Q: The target is an acetolactate synthase 3 regulatory subunit domain protein from Sphingomonadales, and the binder is a nanobody.

Target sequence: MNDKIRIDFAMAEGAVLRVLGLIERRGYRLCAIGMTEHEDGETASMELEIAARDAGRDLAVLDRQIRRLVGIRAVARFPMPMASAA

Starting nanobody: DVQLVESGGGLVQAGGSLRLSCAASGFTLSSYWMYWGRQAPGKGREWVSGITSILSSTAYASSVKGRFTISRDNAKNTLYLQMNNLKPEDTALYYCVKPKGGSYNPDDDGDDFLYWGQGTQVTVSS

How does this design sit?

A: Every structure and binding outcome here is predicted, and none is measured. Numbering runs sequentially along each chain, without an antibody scheme.

The binder's CDR2 lies against the target's strands and makes several hydrogen bonds to target Glu47. Binder Trp33 spans target Arg6 and Phe78, while the framework and CDR3 meet the target's tail around Met80 and Met82. Each step is compared with the baseline, the best design so far.

Q: Binder Tyr35 touches target Phe78 and Met80, Ile54 touches target Gly34, Met35, Ser45 and Glu47, and Asp111 grazes target Ala83. Does Tyr35Leu/Ile54Trp/Asp111Asn improve affinity?

A: No, predicted affinity drops. Leu35 only brushes target Met82, Trp54 loses target Met35 and Ser45, and Asn111 has no lasting contact. Reduced packing may be responsible, but no single replacement can be blamed.

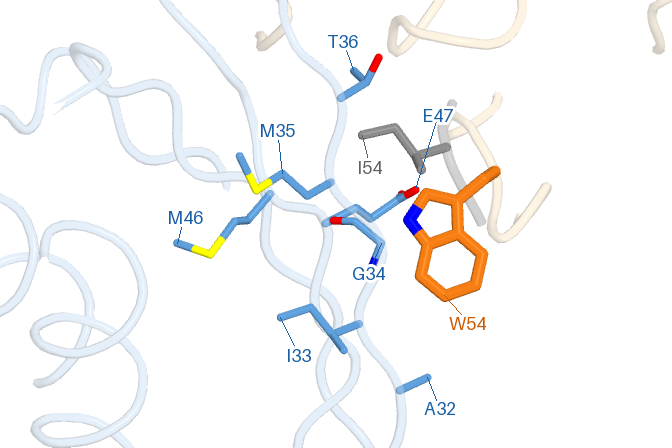
Ile54Trp, with the old side chain gray, the new one orange, and target residues including Gly34, Met35 and Glu47 blue. These views use one predicted model apiece and draw its polar contacts as dashes; a bond that most other predictions lack is treated as absent in the text.

Q: Binder Asn105 hydrogen-bonds to target Asp63 and the Val75 backbone. How do you rate Ile54Ser/Asn105Phe, which also changes that isoleucine on the strands?

A: Harmful to predicted binding, most likely. Ser54 hydrogen-bonds to target Glu47 but gives up the isoleucine's packing. Phe105 rests on target Val75, Ala76 and Arg77 without the asparagine's hydrogen bonds. Either loss could matter.

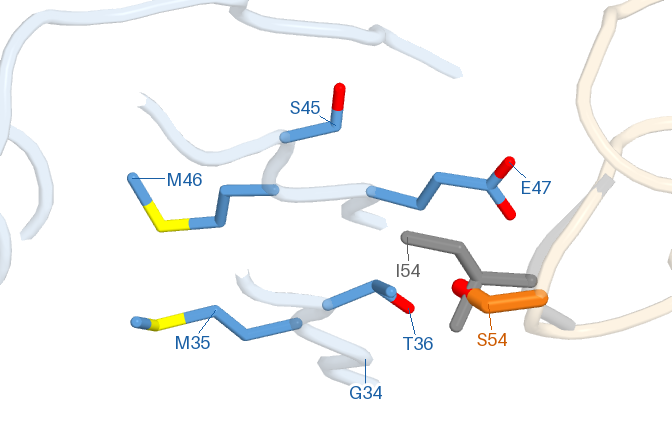
Ile54Ser beside target Gly34, Met35, Ser45 and Glu47.

Q: Binder Gly102 grazes target Arg6, while Ser56 and Gly110 have no lasting contact. Does Ser56Asn/Gly102Tyr/Gly110Ser gain or lose affinity?

A: It gains predicted affinity and becomes the baseline. Tyr102 lies against target Arg6 and His38, Asn56 brushes target Glu47, and Ser110 stays free. Aromatic rings pack well against arginine, so the tyrosine is a plausible contributor, though its effect is not isolated.

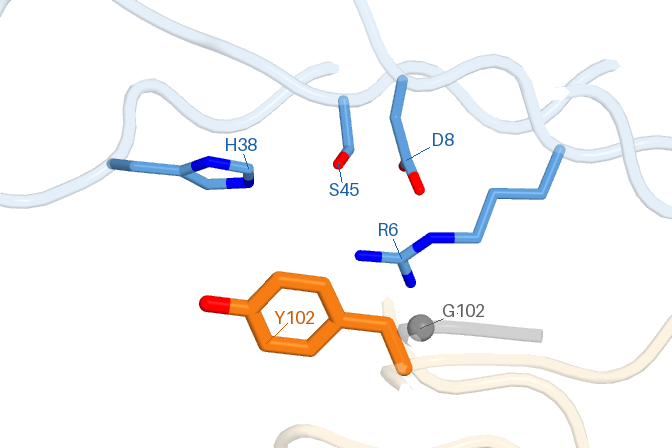
Gly102Tyr beside target Arg6, Asp8 and His38.

Q: Binder Gly50 just reaches target Phe78. Does Gly50Thr improve affinity?

A: No, computed affinity falls. Thr50 presses on target Phe78, and binder Tyr35 loses its contact with that ring. The added side chain seems to crowd its neighbor.

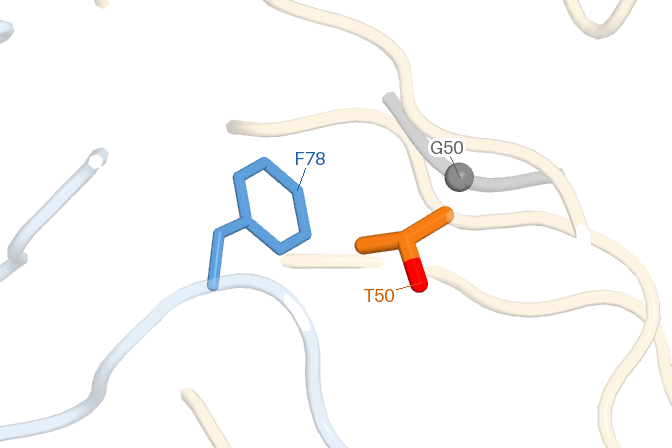
Gly50Thr beside target Phe78.

Q: Binder Gly101 has no lasting target contact. How does Gly101Arg rate?

A: Most likely beneficial to predicted binding, and it is carried forward. Arg101 only brushes target Met80, but binder Trp33 now packs against that methionine and binder Tyr35 hydrogen-bonds to its backbone. Some other contacts go. The benefit may be indirect, perhaps because replacing glycine restricts the loop.

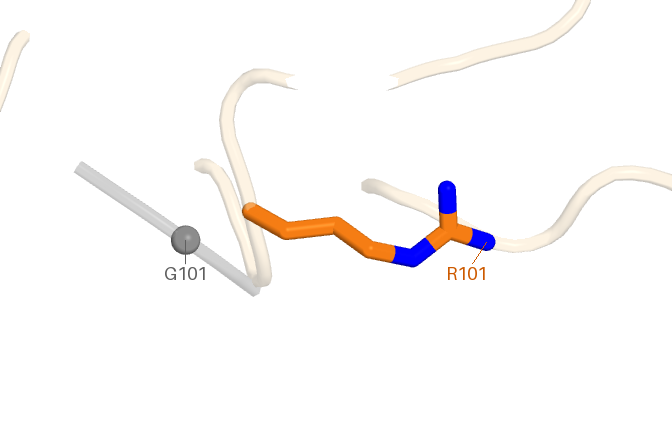
Gly101Arg, with no target residue near enough to draw.

Q: Binder Gly50 still grazes target Phe78, and Ile54 covers target Gly34 to Thr36 and Ser45 to Glu47. Does Gly50Val/Ile54Tyr gain or lose affinity?

A: It loses a great deal of predicted affinity, and the pose shifts. Val50 meets target Phe78, binder Trp33 loses target Phe78 and Met80, and Tyr54 misses target Met35 and Met46. Extra bulk at either position may unseat the binder.

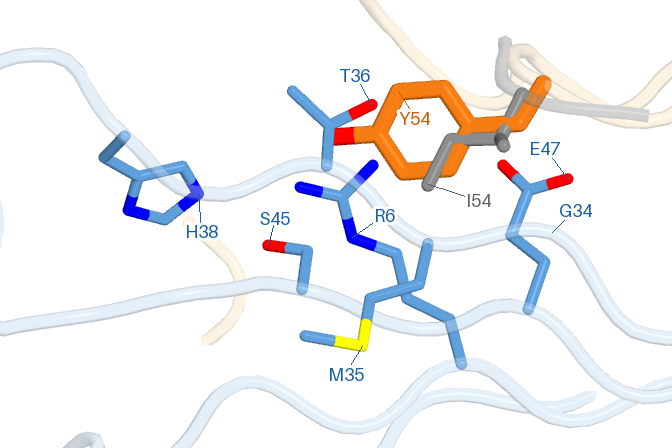
Ile54Tyr beside target Gly34, Thr36, Ser45 and Glu47.

Q: Binder Tyr35 now covers target Phe78 to Met80 and Met82, Val97 touches target Met82, and Tyr102 touches target Arg6, Ala76 and Met80. Does Tyr35Val/Val97Leu/Tyr102Pro improve affinity?

A: No, modelled affinity drops. Leu97 keeps its contact, but Val35 covers less of the tail and loses the hydrogen bond to target Met80. Pro102 offers only a backbone hydrogen bond to target Arg6. Removing both rings probably costs packing.

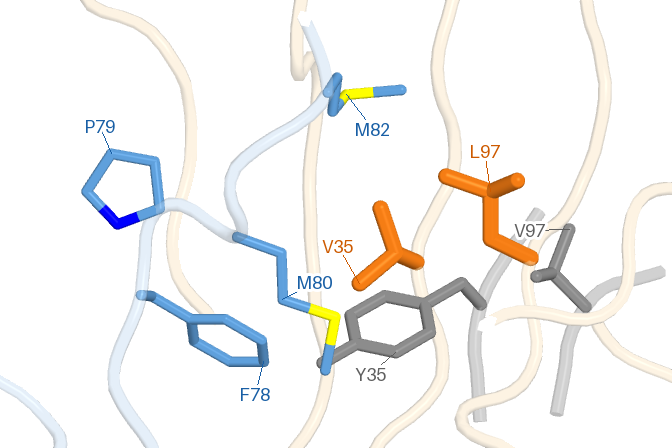
Tyr35Val/Val97Leu beside target Phe78, Met80 and Met82.

Q: How do you rate Gly50Asp, at the glycine next to target Phe78?

A: Very harmful, by the prediction. Asp50 forms a salt bridge with target Lys4, yet binder Trp33 loses target Ala76 and Met80, and binder Tyr35 loses its hydrogen bond to the tail. The charge pair apparently cannot repay disturbing a tight, largely hydrophobic patch.

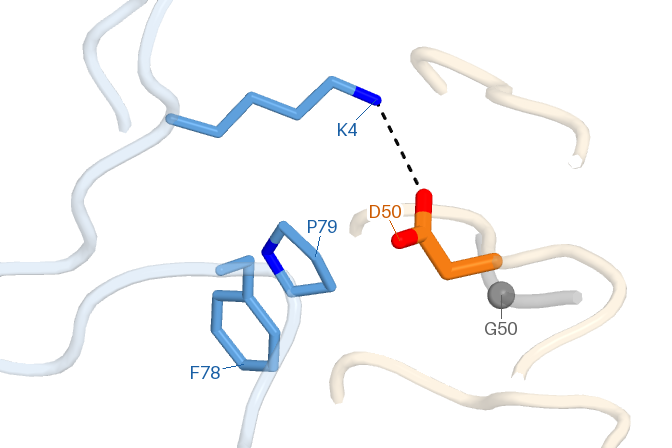
Gly50Asp beside target Lys4, Phe78 and Pro79.

Q: Binder Tyr35 lies along the target's tail, and Ala59 touches target Phe78. Does Tyr35Met/Ala59Tyr gain or lose affinity?

A: It gains computed affinity, and both replacements join the baseline. Binder Met35 touches only target Phe78, while Tyr59 covers target Phe78 and Pro79. Binder Trp47 gains a hydrogen bond to the target's Met80 backbone, and binder Tyr104 gains one to target Arg67. A flexible side chain and a new ring may together seat the tail better.

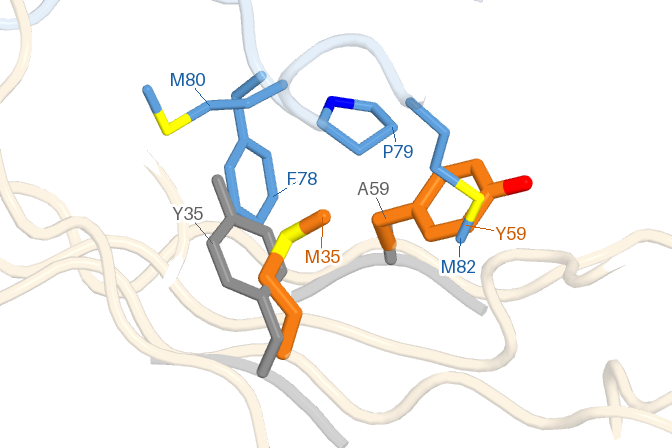
Tyr35Met/Ala59Tyr beside target Phe78, Pro79 and Met80.

Q: Binder Tyr104 rests on target Ala76, Met80 and Pro81, and hydrogen-bonds to target Arg67 and the Arg77 backbone. Does Tyr104Glu improve affinity?

A: No, expected affinity declines. Glu104 merely brushes target Arg67 and Arg73, forming no salt bridge, and binder Asp109 lets go of target Ser84. The ring probably helps hold the tail in a way glutamate cannot.

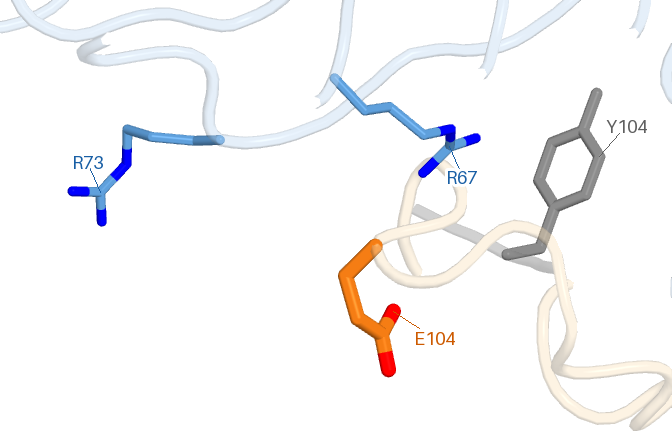
Tyr104Glu near target Arg67 and Arg73, with the old binder laid onto the new pose.

Q: Binder Tyr59 covers target Phe78 and Pro79, and Tyr102 touches target Arg6, Ala76 and Met80. How does Tyr59Gln/Tyr102Leu rate?

A: Most likely very damaging to predicted binding. Gln59 keeps only target Phe78, and Leu102 only target Arg6. The smaller side chains seem unable to bridge the surfaces that the rings cover.

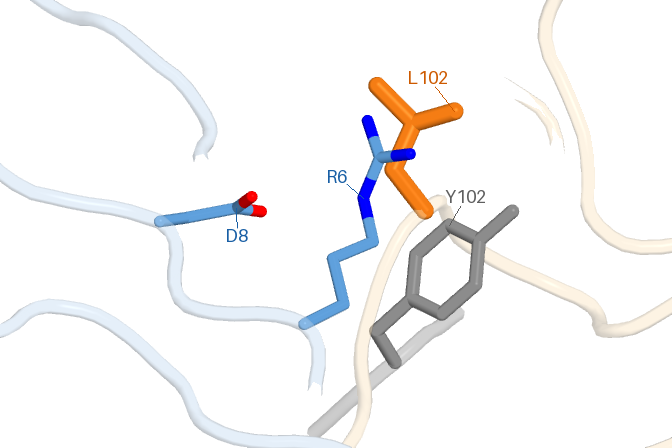
Tyr102Leu near target Arg6 and Asp8, with the old binder laid onto the new pose.

Q: Binder Ser57 touches target Lys4 and hydrogen-bonds to target Glu49. Does Ser57Leu gain or lose affinity?

A: Neither; predicted affinity is about the same, and the baseline keeps serine. Leu57 lies against both target residues, so packing may offset the lost hydrogen bond.

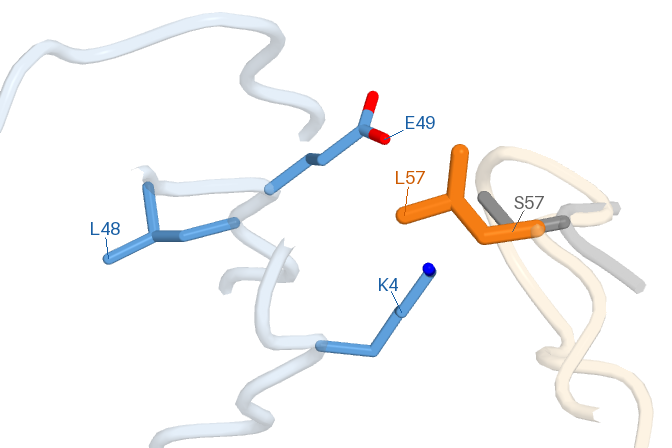
Ser57Leu beside target Lys4 and Glu49.

Q: Binder Thr52 and Ser53 hydrogen-bond to target Glu47, Thr52 also touches target Phe78, and Phe113 rests on target Met80 and Pro81. Does Thr52Met/Ser53Tyr/Phe113Arg improve affinity?

A: No, predicted affinity falls sharply. Met52 and Tyr53 find packing, but both side-chain hydrogen bonds to target Glu47 disappear, and Arg113 has no lasting contact. Small hydroxyl groups probably suit that carboxylate, and a ring the nonpolar tail, though the effects cannot be separated.

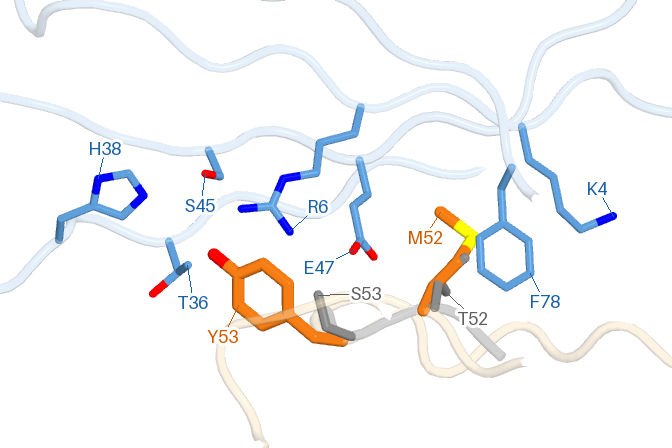
Thr52Met/Ser53Tyr beside target Arg6, Glu47 and Phe78.

Q: With binder Gly50 next to target Phe78 and Tyr104 against the target's tail, how do you rate Gly50Arg/Tyr104Gln?

A: Very harmful to modelled binding. The pose shifts, Arg50 meets target Phe78, and Gln104 only grazes target Ala76. Crowding and the missing ring may both contribute, as the single replacements at these positions suggest.

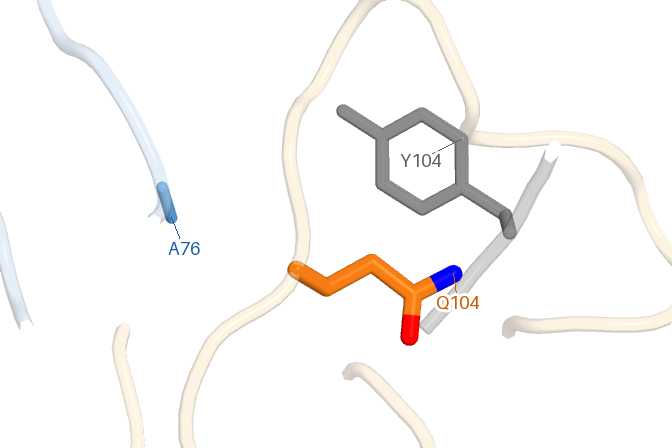
Tyr104Gln near target Ala76, with the old binder laid onto the new pose.

Q: Gly50Arg/Ser53Thr/Tyr104Pro changes the same two positions and the serine bonded to target Glu47. Does it gain or lose affinity?

A: It loses heavily in the prediction, and the binder moves. Thr53 preserves the hydrogen bonds, but Pro104 makes only glancing contacts. Arg50 takes up target Phe78 and Met80 as binder Trp33 loses both, which suggests that it displaces useful packing.

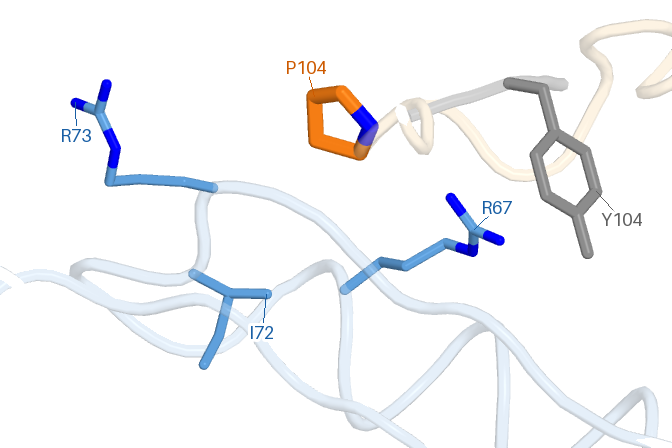
Tyr104Pro near target Arg67, Ile72 and Arg73, with the old binder laid onto the new pose.

Q: Binder Arg101 brushes target Met80, and Ser103 brushes target Arg73 and Ala74. Does Arg101Pro/Ser103Ala improve affinity?

A: No, computed affinity drops steeply. Pro101 grazes target Asp8, Ala103 has no lasting contact, and binder Tyr102 between them loses its packing against target Arg6 and Ala76. These positions may matter by shaping the loop.

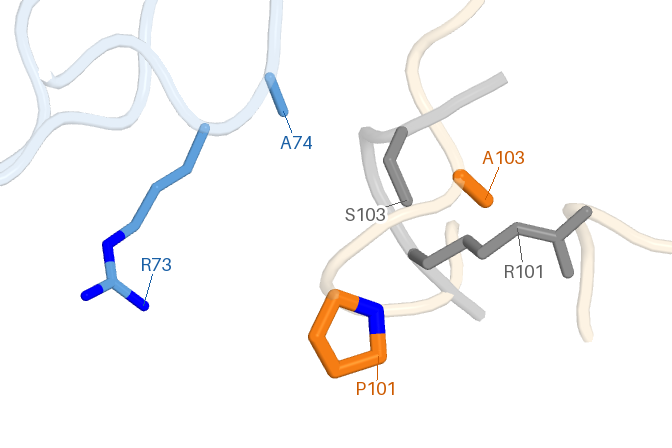
Arg101Pro/Ser103Ala near target Arg73 and Ala74.

Q: Binder Tyr102 spans target Arg6, Ala76 and Met80, and Pro106 rests on target Arg67. How does Tyr102His/Pro106Gly rate?

A: Strongly harmful to predicted binding, most likely. His102 scarcely reaches target Arg6, Gly106 grazes target Val75, and binder Tyr104 loses its hydrogen bonds. A smaller ring and a looser backbone plausibly unsettle CDR3.

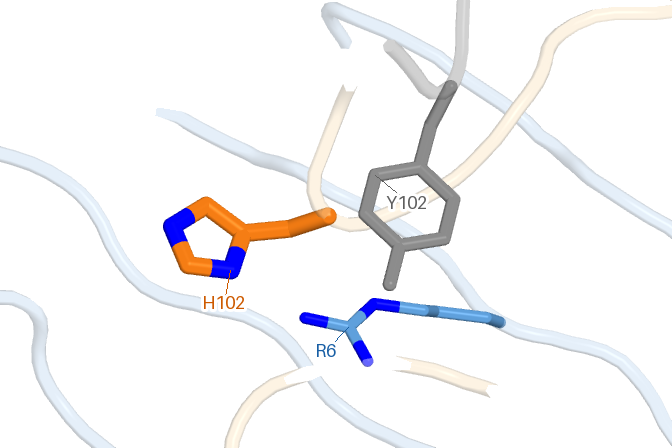
Tyr102His near target Arg6, with the old binder laid onto the new pose.

Q: Binder Leu55 covers target Ala32 to Gly34 and Glu47, Ser57 meets target Lys4 and Glu49, and Asp109 holds target Ala83 and Ser84. Does Leu55Phe/Ser57Arg/Asp109Glu gain or lose affinity?

A: It loses predicted affinity by a wide margin. Phe55 keeps the leucine's contacts and Arg57 forms a salt bridge with target Glu49, but Glu109 loses the hydrogen bonds to target Ser84. The framework also loses contacts with the tail, and these losses may outweigh the new charge pair.

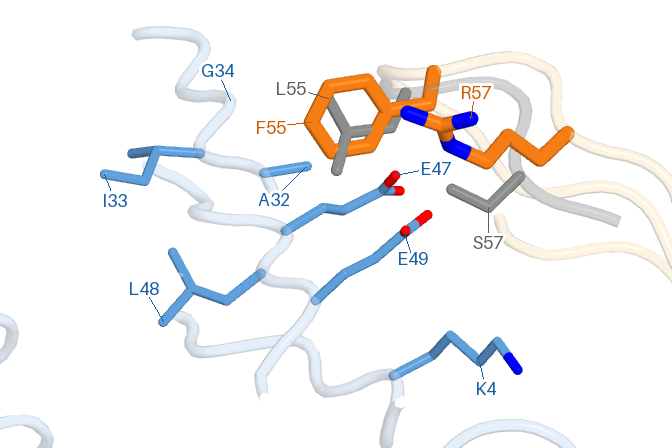
Leu55Phe/Ser57Arg beside target Ala32, Gly34, Glu47 and Glu49.

Q: Does Leu55His, changing only that leucine over target Ala32 to Gly34 and Glu47, improve affinity?

A: No, modelled affinity drops. His55 adds a hydrogen bond to the target's Gly34 backbone but stops packing against target Glu47, and binder Ser57 loses its bond to target Glu49. Leucine's nonpolar shape seems to fit better.

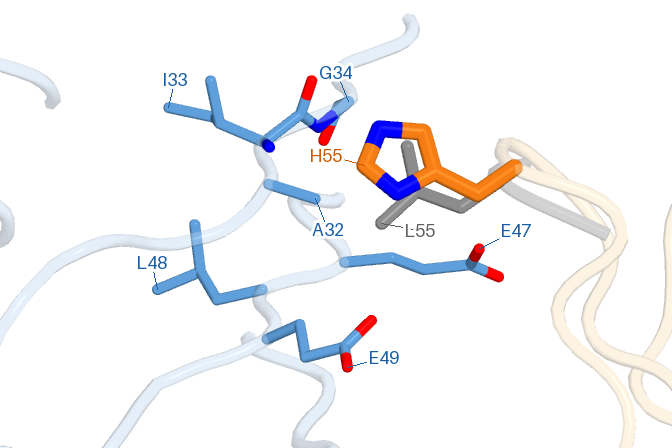
Leu55His beside target Ala32, Gly34 and Glu47.

Q: Which design is best overall?

A: The one carrying Tyr35Met/Ser56Asn/Ala59Tyr/Gly101Arg/Gly102Tyr/Gly110Ser. It is predicted to bind far better than the start, with a confidently modelled interface.

Final sequence: DVQLVESGGGLVQAGGSLRLSCAASGFTLSSYWMMWGRQAPGKGREWVSGITSILNSTYYASSVKGRFTISRDNAKNTLYLQMNNLKPEDTALYYCVKPKRYSYNPDDDSDDFLYWGQGTQVTVSS

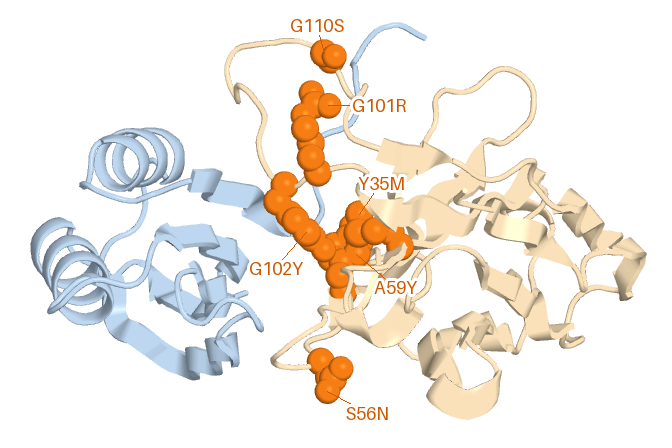
The final complex, with the target pale blue, the binder pale orange, and side chains that differ from the start as orange spheres.

Q: What does this target want from a binder?

A: On the strands, the predictions favor small hydroxyl side chains at binder positions 52 and 53 to bond with target Glu47, followed by aliphatic Ile54 and Leu55. Binder position 57 accepts serine or leucine.

From target Arg6 across Phe78 to the tail, they favor the rings of binder Trp33, Trp47, Tyr59, Tyr102, Tyr104 and Phe113, with binder Met35 accompanying Tyr59. Among these rings, only Tyr104 is supported by a single replacement. Binder Arg101 and Pro106 appear to support CDR3, while Asp109 hydrogen-bonds to target Ser84.

The predictions favor keeping binder Gly50, since every variant with a side chain there fares worse. They also argue against bulky rings at binder positions 53 to 55, removing the CDR3 tyrosines, and gaining a salt bridge at the expense of packing on the target's tail.